Changes to a minibinder against a FeoA-like protein

Target, the ferrous iron transporter FeoA-like domain-containing protein of Helicobacter fennelliae: MQTPNTKNTALITLDKCKKNHRYTIASIAIPNESLRERFISMGITKGADFTLLYTSLKNLTYSIQINCSQIALRKNEAKLINVVEKLCPNTIKSSHK

Starting binder, 63 residues: SDEIIEKYIREMKELLKEMSEEEDYLNVDEVEVYVEDNKLVFIIPSKGGYKKPIKIYMLLPAN

The predicted pose of the binder on its target:
């Protein structure tokens, strides 16, 4: 019997995020303590929310808005960050017919 | 090292080109770059100074 793969909250890496979408950091694959310390100094921790703002044409650099800062991550850093898309129903655009 | 910083600046310039396509008020030719607290800091002014500059941080390698 196969367990159904439920994709209600798809886990992706930050380099796969969509521009202008919001995400929550689910986990970070920290390869060493020095990178961990640098990520923490930027506010990049489990549970933090961010928006992907821009990517370079070759997808080598990713600009995110996290906390009160804009941060540019290189692709090798973005691949370490596992995220889940954050749905925000409170952001409702009224459209009057 | 200076080589790593130059590489990071080149990568950021590619990102700035993409940003300028959508945020045409940004003066990406006048970007200011400096190091603060083991971070590379980019300050991008607006054309004509009408809006606040935006600040973007980039990680530097740990020592």
């Amino acid at each position: 019997m196969q367990t159904p793969n439920t994709k209600n909250t798809a886990l992706i890496t930050l380099d796969k995020c969509k521009k202008n979408h919001r995400y929550t950091i689910a986990s970070i694959a920290i390869p060493n303590e020095s990178l961990r310390e640098r990520f923490i100094s930027m506010g990049i921790t489990k549970g933090a929310d961010f928006t992907l703002l821009y990517t370079s044409l070759k997808n080598l650099t990713y600009s995110i808005q996290i906390n009160c800062s804009q941060i540019a991550l290189r692709k090798n850093e973005a691949k370490l960050i596992n995220v889940v898309e954050k749905l925000c129903p409170n952001t409702i655009k009224s459209s009057h017919k | 090292s200076d080589e790593i910083i130059e590489k990071y600046i080149r990568e950021m310039k590619e990102l700035l080109k993409e940003m300028s396509e959508e945020e045409d008020y940004l003066n990406v030719d006048e970007v200011e770059v400096y190091v603060e607290d083991n971070k590379l800091v980019f300050i991008i002014p607006s054309k004509g100074g009408y809006k606040k500059p935006i600040k973007i941080y980039m990680l530097l390698p740990a020592n």

The site spans the target's helical Arg38, Phe39 and Met42 and a sheet carrying Tyr54, Thr55, Thr61, Ser63, Ser69 to Ala72 and Arg74, with Lys19, Ser56 and Leu57 in nearby loops. The binder's first helix lies across this sheet, and its third strand pairs with target Gln70 and Ala72. All structures and effects on binding here are computed, and none has been tested experimentally. Each mutant is made from the running best and compared with it, beginning with the starting binder.

1. Should L15Y + Y57H + P61Y be adopted, the target is predicted to be held more weakly. In the binder's helix, Tyr15 keeps most of the leucine's packing but loses target Thr55. In the third strand, His57 preserves the backbone pairing but gives up packing against target Met42 and Ser69. Binder Tyr61 gains contact with target Leu35 and a hydrogen bond to Glu77, which apparently do not compensate.

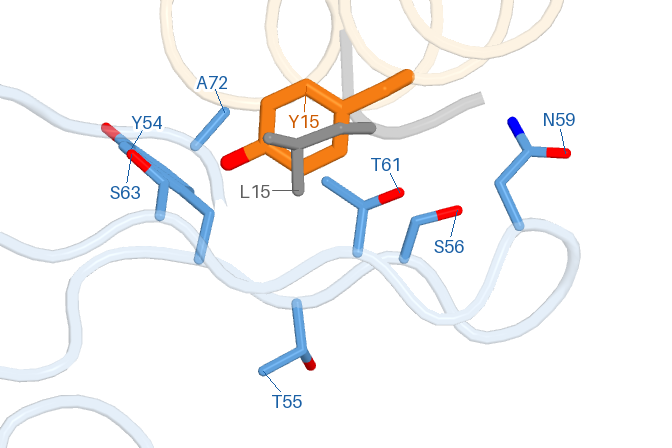
L15Y beside target Tyr54, Thr55, Ser56, Thr61 and Ser63, with the old side chain gray, the new one orange and target residues blue. These views use one predicted model apiece and draw its polar contacts as dashes; only those that persist from model to model count as bonds in the text.

2. Upon E11H + L15K + E23V, the complex is predicted to form far less readily, and no reliable binding arrangement emerges. The changes remove binder Glu11's salt bridge to target Arg74 and Glu23's hydrogen bond to target Tyr54, and put a charge where Leu15 lay against the sheet. Burying lysine could be costly, but the three effects cannot be separated.

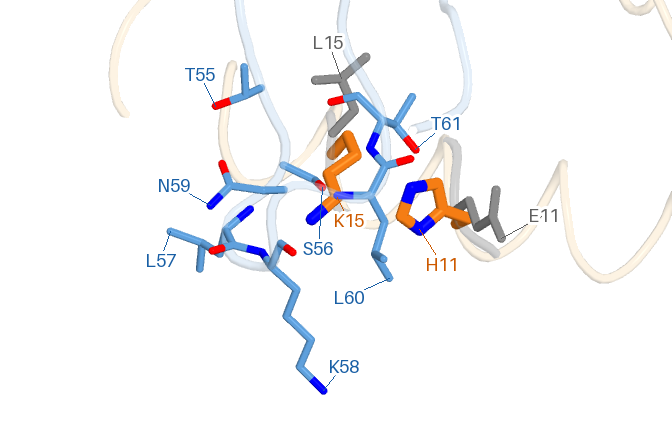
L15K and E11H, laid onto the earlier design's pose, near target Thr55, Ser56, Leu57 and Thr61.

3. Predicted binding, given L59I, stays level. Like the leucine, binder Ile59 rests against target Arg38, Phe39 and Met42, and it also reaches Glu77. This largely greasy patch seems to accept either branched hydrocarbon. The running best keeps leucine.

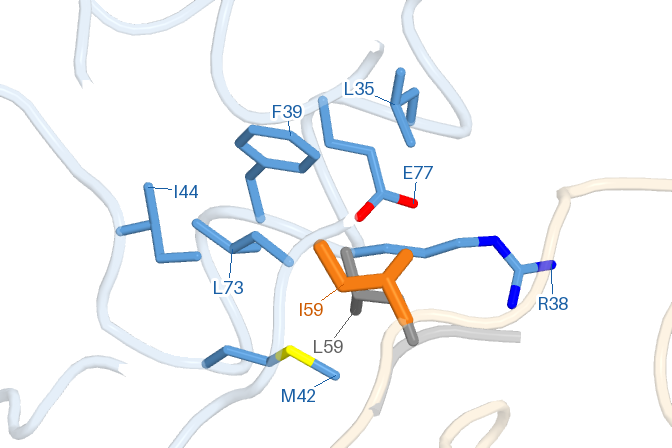
L59I among target Leu35, Arg38, Phe39, Met42 and Glu77.

4. Per the model, E14V + E22Y + L60F probably lowers affinity. Binder Tyr22 still lies against target Tyr54 but cannot form the glutamate's salt bridge to Lys19. Val14 grazes target Ser56 as before, and binder Phe60 keeps the backbone hydrogen bond to Arg38. The salt bridge is the visible loss, though that does not establish it as the cause.

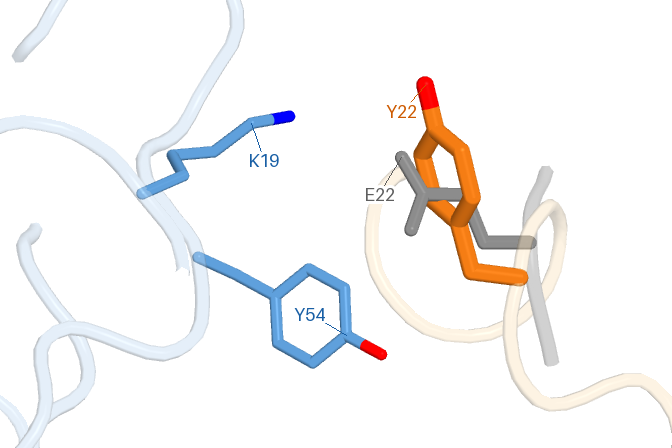
E22Y beside target Lys19 and Tyr54.

5. Applied to this binder, E11K + I54D + P61A is predicted to be strongly detrimental, leaving no dependable model of the complex. Binder Lys11 replaces an attraction to target Arg74 with a likely repulsion, in a helix whose Lys7 is already close to that arginine. Binder Ile54 and Pro61 only brushed the target, so their replacements may matter more to the binder's own shape.

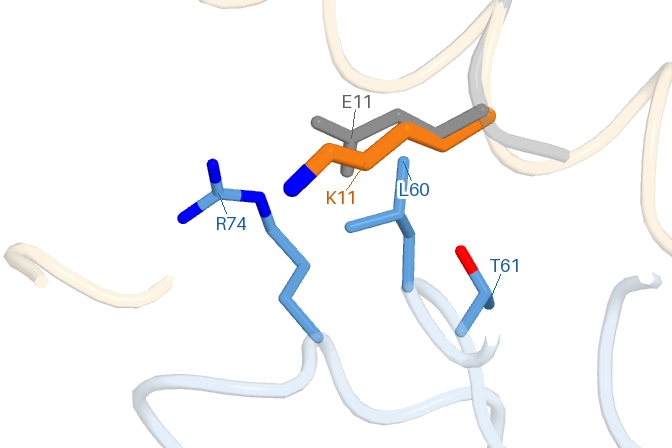
E11K, laid onto the earlier design's pose, near target Leu60, Thr61 and Arg74.

6. Should E14D + E22N + K39R be adopted, the target is expected to be held about as tightly. Binder Asn22 keeps the packing on target Tyr54 without the Lys19 salt bridge, so that bridge looks dispensable and is an incomplete explanation for mutant 4. Asp14 still skims target Ser56, while binder Arg39 loses the lysine's contact with Met42. None of these changes is kept.

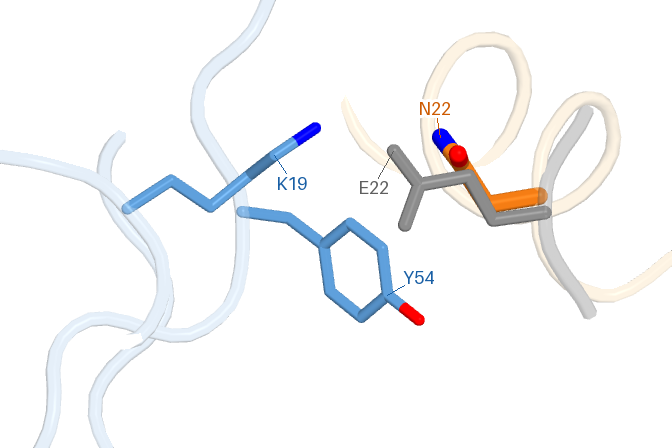
E22N beside target Lys19 and Tyr54.

7. Upon P61K, the modeled complex forms less readily. The proline, in the binder's terminal loop, just touched target Arg38; the lysine makes glancing contact with Arg38, Arg74 and Asn76. A positive charge near these arginines may be unwelcome. Losing proline's rigidity is another possibility, and would also fit the tyrosine and alanine mutants at this position.

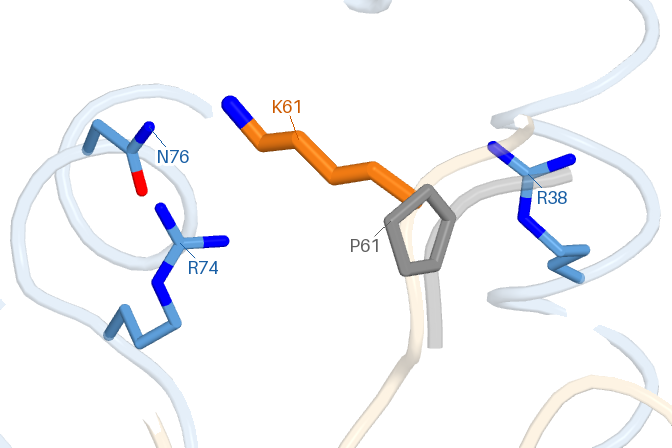
P61K near target Arg38, Arg74 and Asn76.

8. Predicted binding, given E22K + L59D + L60M, drops sharply, and the binder finds no convincing placement. Binder Asp59 would press a carboxylate against target Phe39 and Met42, where leucine and isoleucine both fit. Binder Lys22 would face the like charge of target Lys19. Either could do harm, while the replaced binder Leu60 had hydrogen-bonded through its backbone, which methionine could in principle do too.

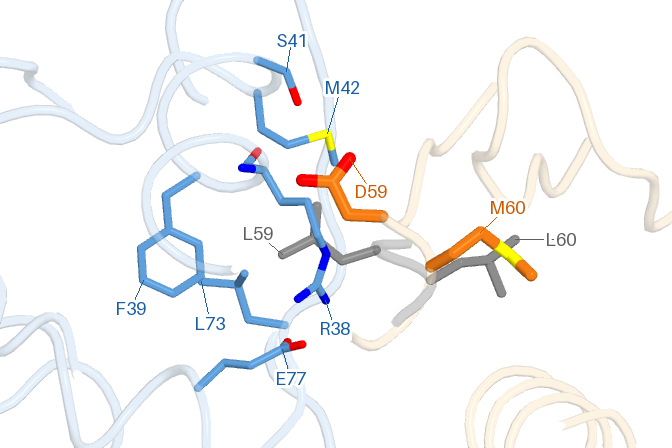
L59D and L60M, laid onto the earlier design's pose, near target Arg38, Phe39, Met42 and Glu77.

9. Per the model, K39I probably boosts affinity. The lysine, in the binder's second strand, packed against target Met42, whereas isoleucine only lightly touches Met42 and Arg38. Elsewhere, binder Met12 now meets target Ala72, and the backbone of binder Asn38 hydrogen-bonds to Arg38. Isoleucine favors strands and removes a positive charge near that arginine, so it may help by settling the neighboring loop. This mutant becomes the running best.

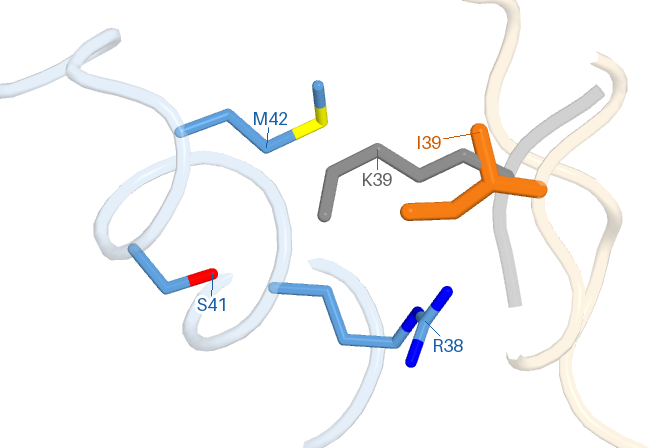
K39I beside target Arg38, Ser41 and Met42.

10. Applied to the running best, D37G + K55I + L60A is predicted to be neutral. Binder Ala60 makes a backbone hydrogen bond to target Arg38, where the leucine had been only grazing Leu35. However, binder positions 37 and 38 lose their backbone bonds to that arginine, and Met12 leaves target Ala72. Ile55 skims target Gln70 just as lysine did. Gains and losses may cancel, and the changes are not kept.

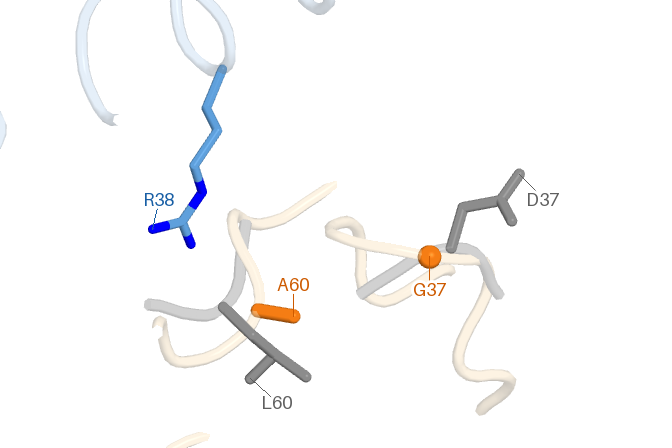
L60A and D37G around target Arg38.

11. Should N38G be adopted, the target is predicted to be held equally tightly. Glycine in this binder loop makes the same backbone hydrogen bond to target Arg38 as asparagine, suggesting that the side chain adds little. Asn38 stays in the running best.

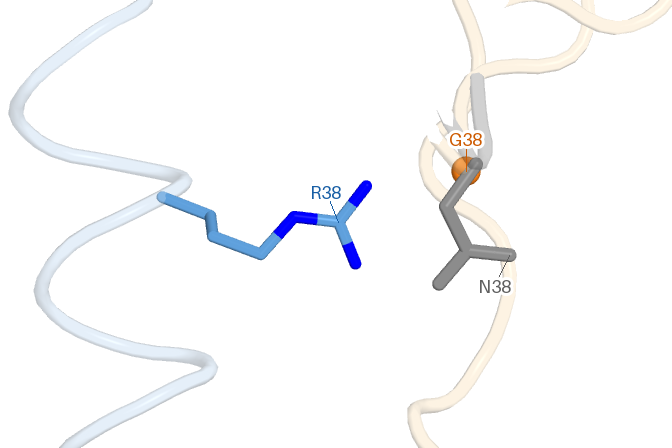
N38G beside target Arg38.

12. Upon E23I + I56K + M58R, the complex is expected to form far less readily, with no trustworthy structure to inspect. Binder Ile56 covered target Gln70, Ile71 and Ala72, and Met58 also rested on Ala72. Charges at both positions would be hard to solvate beside the paired strands. Binder Ile23 also forfeits the hydrogen bond to target Tyr54, so the strand changes may not be solely responsible.

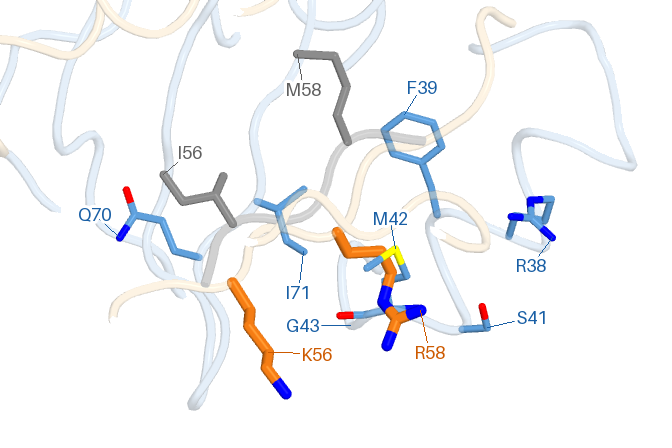
I56K and M58R, laid onto the earlier design's pose, near target Phe39, Met42, Gln70 and Ile71.

13. Computed binding, given E14M, stays level. The glutamate only brushed target Ser56, and methionine adds an equally light touch on target Leu60, while binder Glu23 gains packing on Tyr54. Position 14 appears too peripheral for extra hydrophobic surface to pay off, and the running best is unchanged.

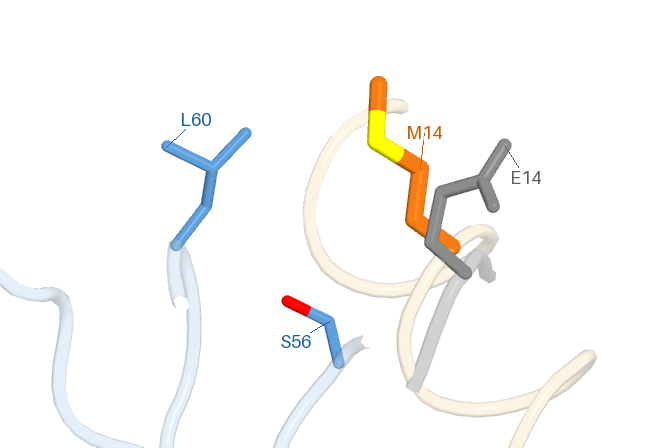
E14M near target Ser56 and Leu60.

14. Per the model, D2L + D37G + L59P probably does not alter affinity. Binder Pro59 keeps target Phe39 and Met42 and trades Arg38 for Ile71, again suggesting that this patch takes various nonpolar shapes. Binder Ile39 packs more closely on Met42, but positions 37 and 38 lose their backbone bonds to Arg38. Position 2 has no lasting target contact before or after. Nothing is carried forward.

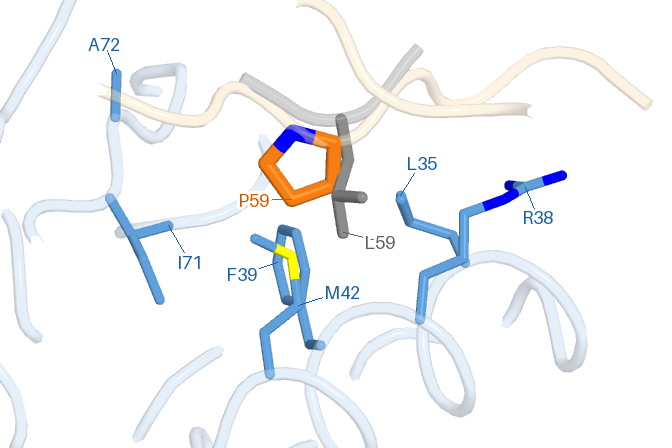
L59P among target Arg38, Phe39, Met42 and Ile71.

15. Applied to the running best, Y8A + E11P + I39T is predicted to be detrimental. Binder Tyr8 both packed against and hydrogen-bonded to target Arg74, which alanine can scarcely reach. Pro11 replaces a glutamate that here only grazes the target, but proline may distort the helix; binder Glu18 loses its packing on target Ser56 and Leu57. Binder Thr39 makes no lasting contact. New contacts from binder Met58 and Leu59 to Arg74 apparently fall short of repaying these losses.

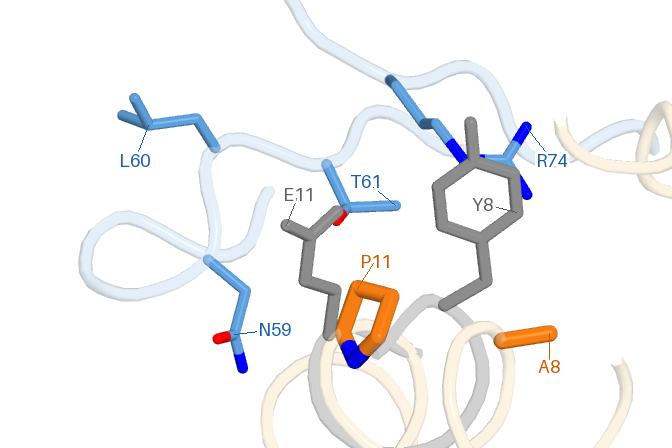
E11P and Y8A near target Asn59, Leu60, Thr61 and Arg74.

16. Should E11R + E22P + I56F be adopted, the target is predicted to be held far more weakly, and no credible complex results. Binder Arg11 brings positive charge toward target Arg74. Pro22 gives up the Lys19 salt bridge and may disturb the end of the binder's helix. Binder Phe56 stays hydrophobic but may be too bulky for isoleucine's place against target Gln70, Ile71 and Ala72. Their shares are unresolved.

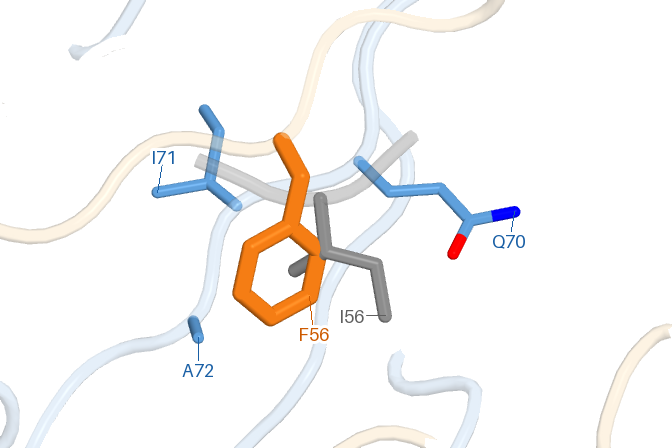
I56F, laid onto the earlier design's pose, against target Gln70, Ile71 and Ala72.

17. Upon E21K + I54T + L60A, the complex is predicted to form more readily. Binder Ala60 again makes a backbone hydrogen bond to target Arg38, and this time Asn38 keeps its own. Lys21 lightly touches target Leu57, where glutamate had no lasting contact, and binder Thr54 skims Gln70 as isoleucine did. Binder Glu23 gains packing on target Tyr54, while Met12 leaves Ala72. These modest shifts do not single out a cause, and all three changes enter the running best.

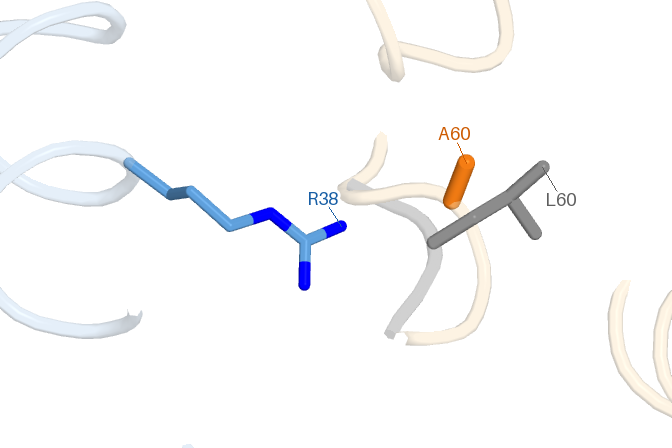
L60A beside target Arg38.

The best design overall is mutant 17, carrying E21K + K39I + I54T + L60A. It is predicted to bind far better than the starting binder, with a confidently modeled interface.

Final binder: SDEIIEKYIREMKELLKEMSKEEDYLNVDEVEVYVEDNILVFIIPSKGGYKKPTKIYMLAPAN

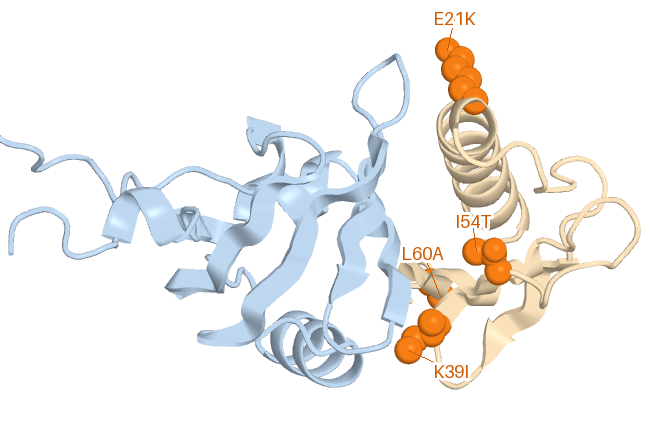
The final complex, with the target pale blue, the binder pale orange and the side chains that differ from the start as orange spheres.

The predictions favor a binder whose third strand pairs through the backbone of Tyr57 with target Gln70 and Ala72, flanked by nonpolar Ile56 and Met58. Binder position 59 suits a nonpolar side chain against target Phe39 and Met42, with leucine, isoleucine and proline all tolerated. Target Arg38 is engaged by backbone hydrogen bonds from binder positions 38 and 60, and isoleucine is preferred over lysine at binder position 39.

Along the binder's helix, the models favor Tyr8 and an acidic residue at 11 facing target Arg74, Leu15 against the sheet, and Met19, Glu22 and Glu23 around target Tyr54. The salt bridge to target Lys19 appears optional, and binder position 14 tolerates varied side chains.

The predictions argue against charges at binder positions 15, 56, 58 and 59, positive residues at 11 and 22, extra bulk at 15 and 56, proline in the helix, and replacing Glu23 or Pro61. Only the warning about Pro61 is backed by a single change; the others are inferred from mutants that combine several.